Student: What is the most distinctive residue at this site on the target, a cupin type-2 domain-containing protein from Coriobacteriia?

Tutor: Perhaps an arginine on one of its strands, a positive charge at a site rich in acidic side chains.

Student: Here is the target: MMIDFSSVEAVSHTNFKGGTGSVTMQAVDDGSVRVMRATLHPHSSLGLHRHMGDAEVAYVLSGTGRIIDDGIERPLTPGALTYCPNGKEHQIVNDGDEDLVVLAVIPRLSDEHPAE

And here is the starting nanobody: QVQLVESGGGLVQAGDSLRLSCAASGRTEGLFLMGWFRQAPGKERERVASILPFTDKTDYADSVKGRFTISRDNAKRTLYLQMNTLKPEDTAVYYCAAKDVFDEDYWGQGTQVTVSS

Predicted structure:
């Protein structure tokens, strides 16, 4: 199947996971993997969070920012790819004046449906 | 925010059918998982049925397979649970639940289903 993000409704959240500013997500989830295009608006961040029962691969489509990966800060530029394994924490930050856009893939490490 | 409101509960006899409805309002476009839970007095809440809006893939507790059907009407923003061949063991408060793409959970207030023998 093909996923066209232009057809996926955008949903915004302020202070997501204790971060700053706002994040907009266009996401689909089949129970096994979540695939999303995430936009960190100017001066926004995803709060520091730990992946539990899943992992995250994020690829920078456009813009710049920083990742804090288990306490180590690294720059994010287009073409950068980050990997946060199960049990590890990370934070993505956009200190700039333009959108930071990433493709994120979040596989679940269990064969069961997500817990409610 | 998302609000969920259940309706359609009531008192029925064993063998009867009943259809529960859950009306969703607010920012419902971001919901990726929806379902029905139930809780009988003195028991832990259990999952009854779930649906993934992206694929319409469904899953059921073993105790209701073949008798209950979850479905949705996206245009009306409504989730349904068709309950056929009801048994006294199905007596519980039934809750509509959903999860959004930010992993926030939403719960309705519940609707009572009572099945007399």
């Amino acid at each position: 199947m093909m996923i066209d993000f232009s057809s996926v409704e955008a949903v915004s959240h302020t202070n997501f996971k204790g971060g700053t500013g706002s994040v907009t997500m266009q996401a689909v989830d089949d129970g096994s993997v979540r695939v999303m295009r995430a936009t960190l608006h100017p001066h926004s961040s995803l709060g520091l969070h730990r992946h539990m029962g899943d992992a995250e691969v994020a690829y920078v489509l456009s813009g710049t920012g920083r990742i804090i990966d288990d306490g180590i800060e690294r720059p994010l530029t287009p073409g950068a790819l980050t990997y946060c394994p199960n049990g590890k924490e990370h934070q993505i930050v956009n200190d700039g004046d333009e959108d930071l856009v990433v493709l994120a893939v979040i596989p679940r490490l269990s064969d069961e449906h997500p817990a409610e | 925010q998302v609000q969920l409101v259940e309706s359609g509960g009531g008192l029925v006899q064993a063998g009867d059918s009943l259809r529960l409805s859950c009306a969703a309002s607010g920012r419902t476009e971001g919901l990726f998982l929806m379902g029905w839970f139930r809780q009988a007095p003195g028991k832990e809440r259990e999952r009854v049925a779930s649906i993934l809006p992206f694929t319409d893939k469904t899953d059921y507790a073993d105790s209701v397979k073949g008798r209950f059907t979850i479905s949705r009407d996206n245009a009306k923003r409504t989730l349904y649970l068709q309950m056929n061949t009801l048994k006294p063991e199905d007596t519980a408060v039934y809750y509509c639940a959903a999860k959004d793409v930010f992993d926030e959970d939403y719960w309705g207030q519940g609707t009572q289903v009572t099945v007399s023998s």

How should I read the results?

Tutor: All structures and effects on binding come from a computer model, and none is measured. Numbering is sequential along each chain, with no antibody scheme. The starting nanobody has no reliably predicted pose, and each trial is compared with the working design, the best so far.

Student: What does p.Phe54Tyr + p.Lys99Pro do, in the binder's CDR2 and CDR3?

Tutor: Predicted binding is reduced. One mutation adds a hydroxyl, and the other removes a charge and stiffens the backbone, but with no trustworthy pose before or after, contacts cannot explain the result.

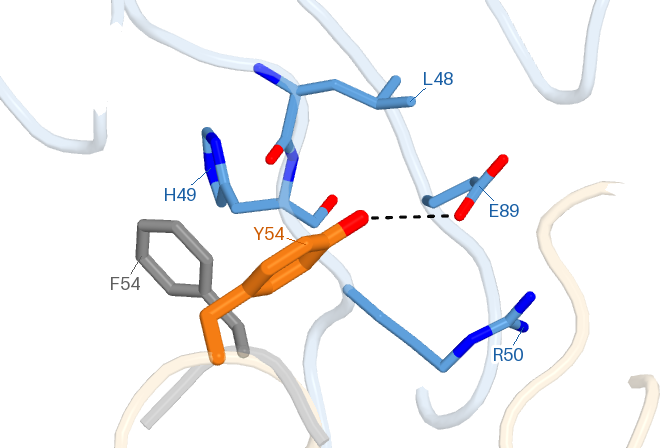
Binder p.Phe54Tyr near target Leu48, His49, Arg50 and Glu89, with the old binder laid onto the new pose; close-ups show old side chains gray, new ones orange and target residues blue. Throughout, dashed lines are the polar contacts of just the one model drawn; some don't hold up in repeat predictions, and the text doesn't count them.

Student: And p.Leu52Ile + p.Asp103Pro, in the same loops?

Tutor: This is also expected to be a weaker binder. Its placement remains uncertain, so neither the shifted branch at 52 nor the proline replacing an acid can be blamed. The starting sequence stays.

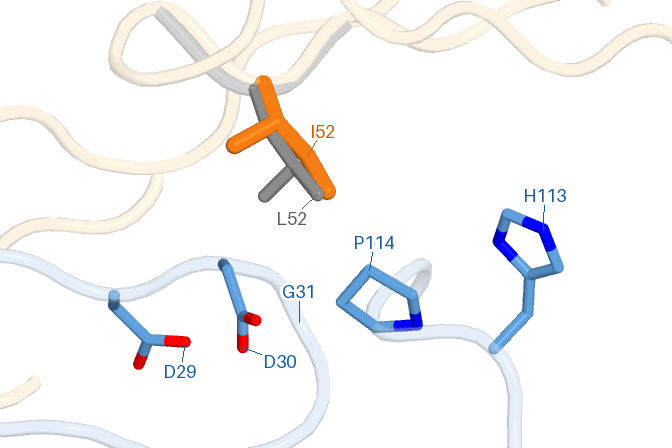
Binder p.Leu52Ile with target Asp29, Asp30, Gly31, His113 and Pro114.

Student: What about p.Phe32Tyr + p.Thr55Ile, in CDR1 and CDR2?

Tutor: Predicted binding is improved, and a credible pose appears. The binder's Tyr32 rests against target Asp29 and hydrogen-bonds to target Arg108, while its Ile55 lies against target Asp30. Either mutation could be responsible, and both enter the working design.

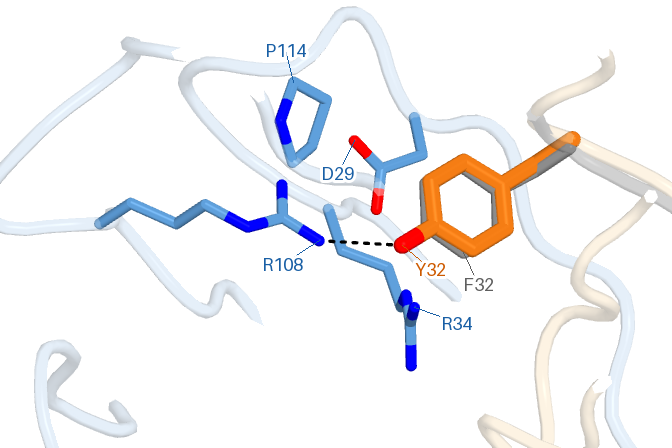
Binder p.Phe32Tyr with target Asp29, Arg34, Arg108 and Pro114.

Student: What happens with p.Phe54Tyr alone on that design?

Tutor: The modelled interaction gets weaker. The binder's Phe54 sits against target Met1, Ile3, Val28, Asp29 and Asp30, whereas tyrosine leaves the pose uncertain. This partly greasy patch may have no room for a hydroxyl.

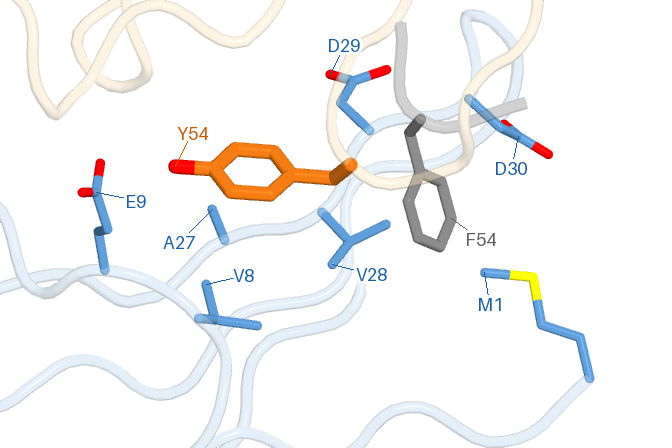
Binder p.Phe54Tyr with target Met1, Val8, Glu9, Ala27, Val28, Asp29 and Asp30.

Student: How does its neighbor respond to p.Ile55Asn?

Tutor: Predicted binding is essentially unchanged. Isoleucine leans on target Asp30 and the polar asparagine only grazes it, so that packing seems dispensable here. The working design keeps Ile55.

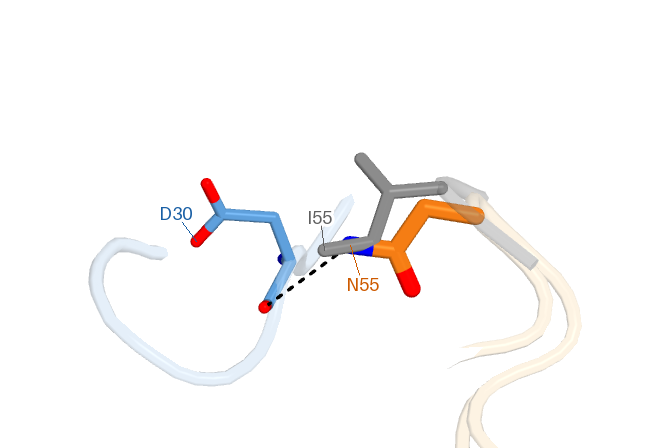
Binder p.Ile55Asn with target Asp30.

Student: And a larger ring in CDR3, p.Phe102Trp?

Tutor: The modelled interaction stays about level. The binder's Phe102 covers target Val11, Ser12, His13, Phe16 and Met25. Tryptophan keeps all but Ser12 and adds a hydrogen bond to His13. Either ring apparently suits this largely nonpolar surface, and Phe102 stays.

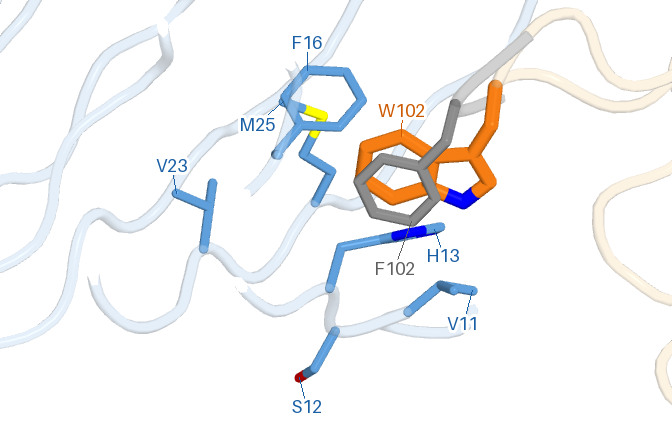
Binder p.Phe102Trp with target Val11, Ser12, His13, Phe16, Val23 and Met25.

Student: What does the reversion p.Tyr32Phe do?

Tutor: It leaves predicted binding much the same. The ring still meets target Asp29, but the hydrogen bond to target Arg108 goes. That suggests Ile55 is enough for the earlier gain, although asparagine also serves there when Tyr32 is present. We keep Tyr32.

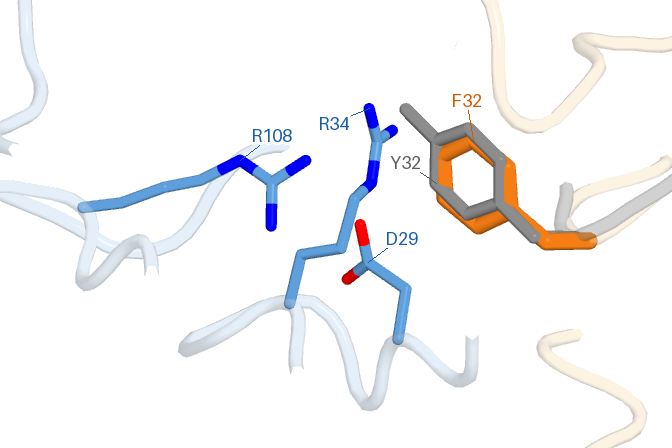
Binder p.Tyr32Phe with target Asp29, Arg34 and Arg108.

Student: How about p.Asp100Glu + p.Phe102Val in CDR3?

Tutor: Predicted binding is greatly reduced, and the pose becomes unreliable. The binder's Asp100 only brushes target Arg34, whereas Phe102 covers a broad patch that valine probably cannot span. Still, the longer acid may share the blame.

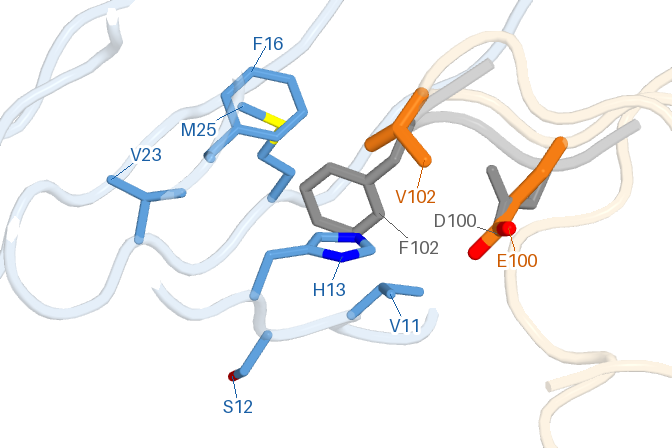
Binder p.Asp100Glu + p.Phe102Val, with target Val11, Ser12, His13, Phe16, Val23 and Met25.

Student: And p.Ile55Asn + p.Phe102Ile?

Tutor: We expect a weaker binder, again without a dependable pose. Asn55 is tolerated alone, so suspicion falls on Ile102. A branched hydrophobic chain seems a poor substitute for a flat ring over target Val11, His13 and Met25.

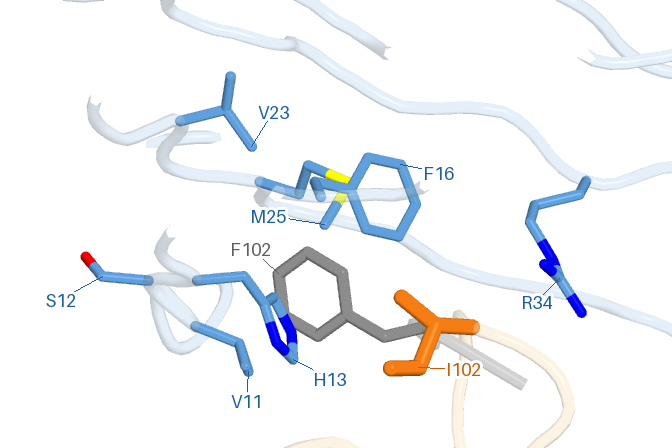
Binder p.Phe102Ile with target Val11, Ser12, His13, Phe16, Val23, Met25 and Arg34.

Student: What comes of p.Phe54Leu in CDR2?

Tutor: The modelled interaction gets much stronger, and Leu54 joins the working design. Leucine keeps contact with target Met1, Val28 and Asp30, giving up Ile3 and Asp29, and the pose shifts. Binder Arg27 gains a salt bridge with target Glu9, and binder Val101 reaches target Val28. Meanwhile, binder Glu29 stops packing against target Glu9, and binder Phe102 leaves target Ser12. A smaller nonpolar side chain may let the whole nanobody settle better, which would also fit the result with bulkier tyrosine.

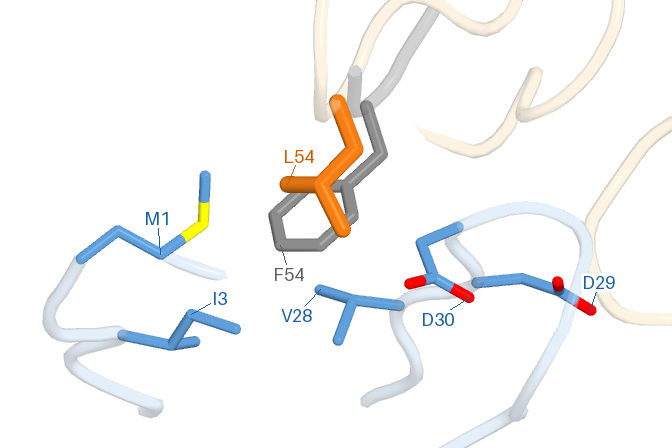
Binder p.Phe54Leu with target Met1, Ile3, Val28, Asp29 and Asp30.

Student: What about a positive charge in CDR1, p.Tyr32Arg?

Tutor: Predicted binding is reduced. Arginine forms salt bridges with target Asp29 and Glu112, but it loses tyrosine's packing and hydrogen bond with target Arg108 and brings its charge close to both Arg108 and Arg34. Binder Asp103 also ends up near target Glu112. Repulsion plausibly outweighs the new bridges, so this mixed-charge spot seems to prefer a neutral ring.

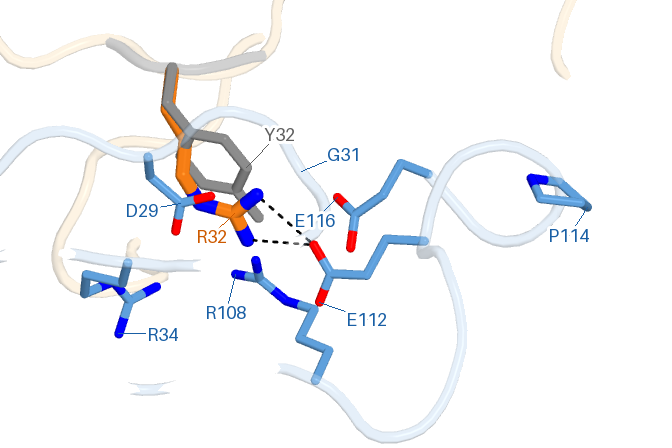
Binder p.Tyr32Arg with target Asp29, Gly31, Arg34, Arg108, Glu112, Pro114 and Glu116.

Student: And p.Gly35Leu + p.Ile55Pro, in CDR1 and CDR2?

Tutor: This is expected to be a far weaker binder, with no settled pose. The binder's Gly35 scarcely reaches target Glu116, and its Ile55 rests on target Asp30. Leucine might crowd the space glycine leaves, or proline might distort CDR2; the trial cannot separate them.

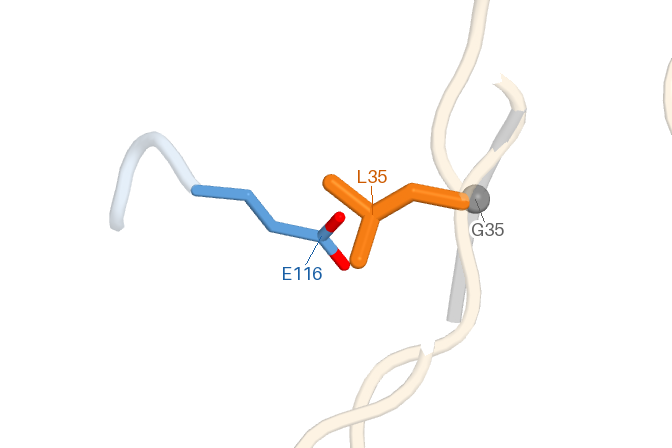
Binder p.Gly35Leu with target Glu116, the variant laid onto the earlier design's pose.

Student: How does p.Glu29Gln + p.Leu33Glu fare in CDR1?

Tutor: The modelled interaction weakens. Gln29 removes a like-charge encounter with target Glu9 and hydrogen-bonds to the backbone of target Ser7. However, Leu33 packs against target Pro114 and Glu116, and Glu33 finds no lasting partner. Binder Leu52 also loses target Asp30, while binder Tyr32 gains target Gly31. Putting an acid beside the target's acidic tail is the likelier cost, though it isn't tested alone.

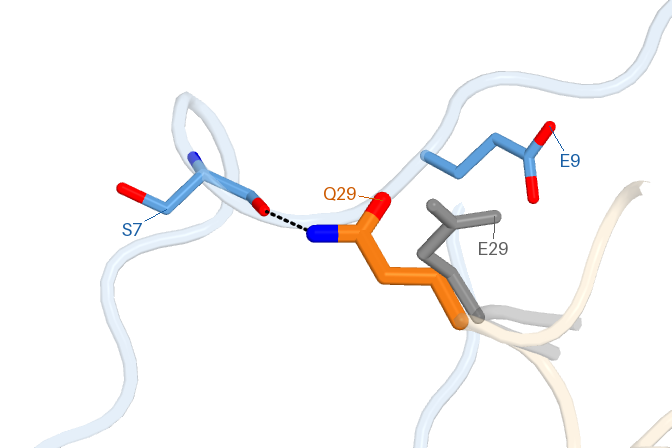
Binder p.Glu29Gln with target Ser7 and Glu9.

Student: What about adding just one carbon in CDR3, p.Val101Ile?

Tutor: Predicted binding is reduced. Both residues hold a backbone hydrogen bond to target Arg34, but the packing moves from target Ala27 and Val28 to Met25 and Ala27. Binder Arg27 loses its salt bridge with target Glu9, and binder Glu29 presses against that acid again. The extra bulk seems to nudge the nanobody out of position.

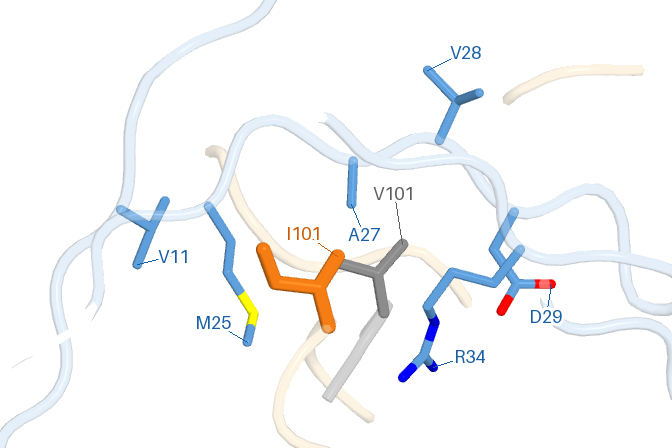
Binder p.Val101Ile with target Val11, Met25, Ala27, Val28, Asp29 and Arg34.

Student: And p.Glu29Ser + p.Gly30Thr in CDR1?

Tutor: This one is expected to be a stronger binder, and both mutations go into the working design. Where binder Glu29 puts a negative charge near target Glu9, serine offers it a hydrogen bond. Gly30 just skims target Glu9, and Thr30 lightly touches both Glu9 and Val11. Trading repulsion for a hydrogen bond is a plausible cause, but threonine may contribute.

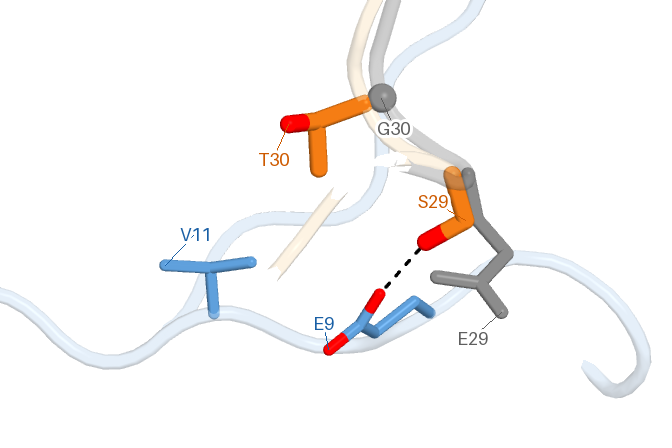
Binder p.Glu29Ser + p.Gly30Thr, with target Glu9 and Val11.

Student: What does p.Thr30Met + p.Ile55Ala do?

Tutor: It reduces predicted binding. Met30 packs more fully against target Val11, but binder Arg27 loses that contact. Ala55 hardly reaches target Asp30, and binder Leu54 loses the contact it has regained with target Asp29. New contacts form, from binder Leu33 to target Glu112 and from binder Ser50 and Leu52 to target His113, but evidently don't compensate. Neither mutation can be singled out.

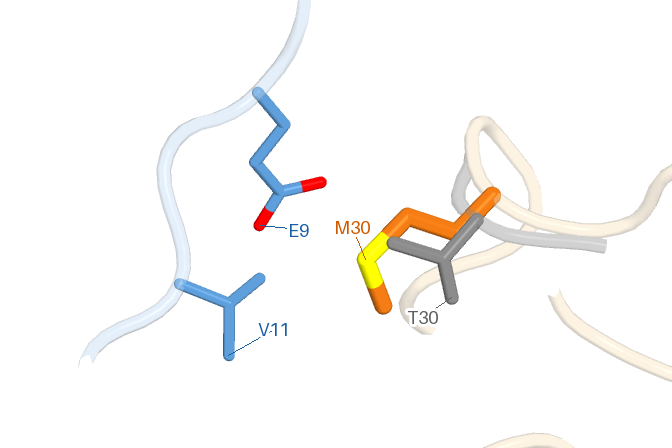
Binder p.Thr30Met with target Glu9 and Val11.

Student: How about p.Ser29His + p.Val101Glu?

Tutor: The modelled interaction gets much weaker, and the pose is no longer credible. The pair replaces the serine bonded to target Glu9 and puts a charge where valine meets target Ala27 and Val28. Burying an acid there is probably costly, although histidine could also interfere.

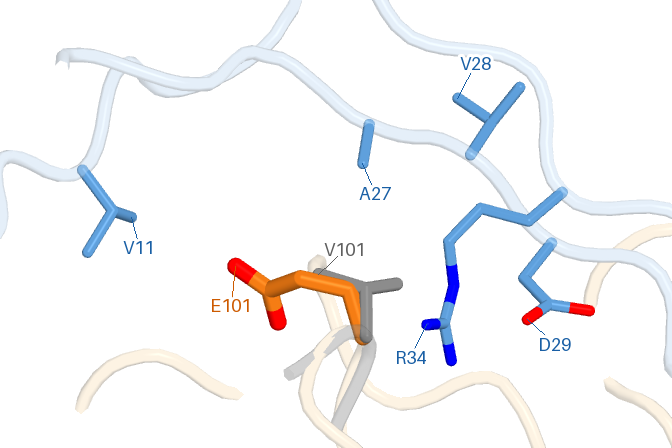
Binder p.Val101Glu with target Val11, Ala27, Val28, Asp29 and Arg34.

Student: And the opposite charge, in p.Val101Arg + p.Phe102Val?

Tutor: Predicted binding is sharply reduced, with no reliable placement. A long cation replaces the valine whose backbone bonds to target Arg34, and the ring over target Val11, His13 and Met25 is removed. Either change could be enough.

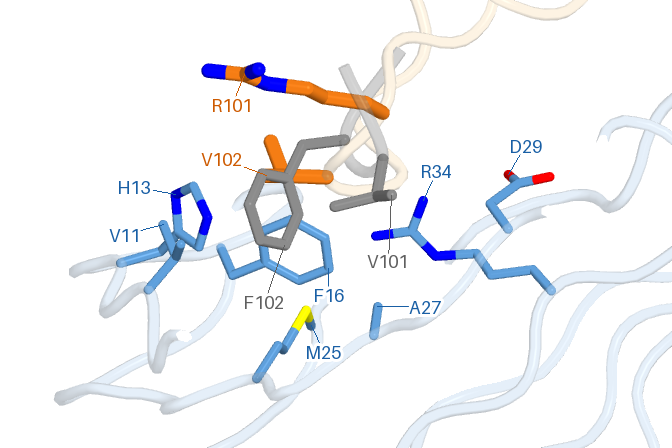
Binder p.Val101Arg + p.Phe102Val, with target Val11, His13, Phe16, Met25, Ala27, Asp29 and Arg34.

Student: What about p.Asp100Pro + p.Phe102Met?

Tutor: We expect a much weaker binder, and its pose is uncertain. Proline replaces the slight contact with target Arg34 and may reshape CDR3, while flexible methionine may not cover the patch as a ring does. Every nonaromatic replacement at 102 fares worse, though always alongside another mutation.

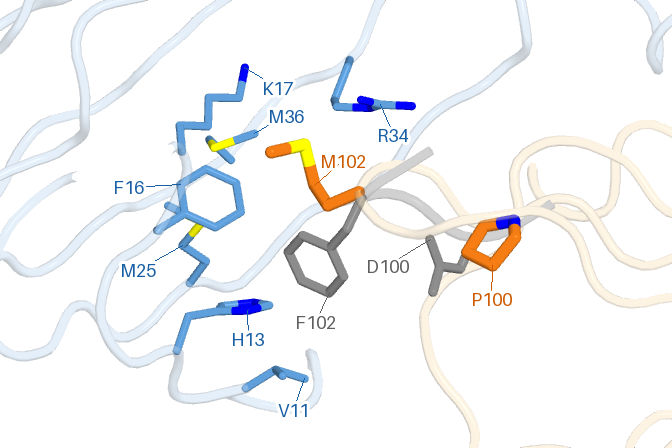
Binder p.Asp100Pro + p.Phe102Met, with target Val11, His13, Phe16, Lys17, Met25, Arg34 and Met36, the variant laid onto the earlier design's pose.

Student: Which design comes out best overall?

Tutor: The one carrying p.Glu29Ser + p.Gly30Thr + p.Phe32Tyr + p.Phe54Leu + p.Thr55Ile. Its predicted binding is greatly improved over the start, and its interface is confidently modelled.

Its sequence is: QVQLVESGGGLVQAGDSLRLSCAASGRTSTLYLMGWFRQAPGKERERVASILPLIDKTDYADSVKGRFTISRDNAKRTLYLQMNTLKPEDTAVYYCAAKDVFDEDYWGQGTQVTVSS

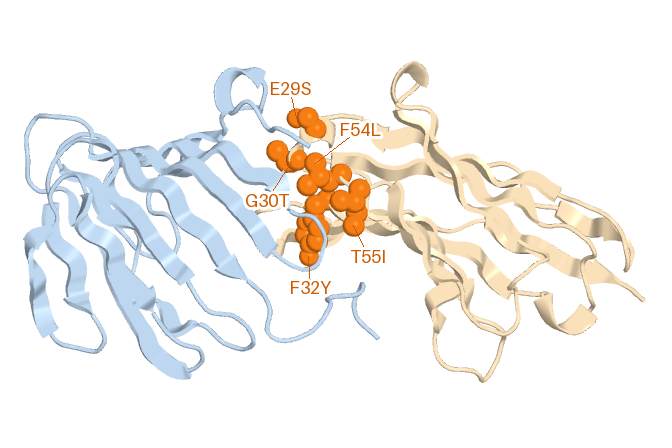
The whole final complex, with the target pale blue, the binder pale orange and side chains that differ from the start as orange spheres.

Student: So what does this target want from a binder?

Tutor: The predictions favor nonpolar side chains of the right size. That means leucine at binder position 54 against target Met1 and Val28, valine at 101 against target Ala27 and Val28, and an aromatic ring at 102 over target Val11, His13 and Met25. A neutral ring suits binder position 32, beside target Asp29 and Arg108. Binder Leu33 and framework Phe37 meet target Pro114, and binder Leu52 and Ile55 meet target Asp30, with asparagine also tolerated at 55.

Polar contacts complete the modelled interface. Target Glu9 takes a salt bridge from binder Arg27 and a hydrogen bond from binder Ser29, while target Arg34 pairs with binder Asp103 and the backbone of binder Val101.

The predictions disfavor extra bulk at binder positions 54 and 101, and arginine at 32. With less certainty, because these come from paired mutations, they also argue against acids at 29 and 33, either charge at 101, losing the ring at 102, and new prolines in CDR2 or CDR3.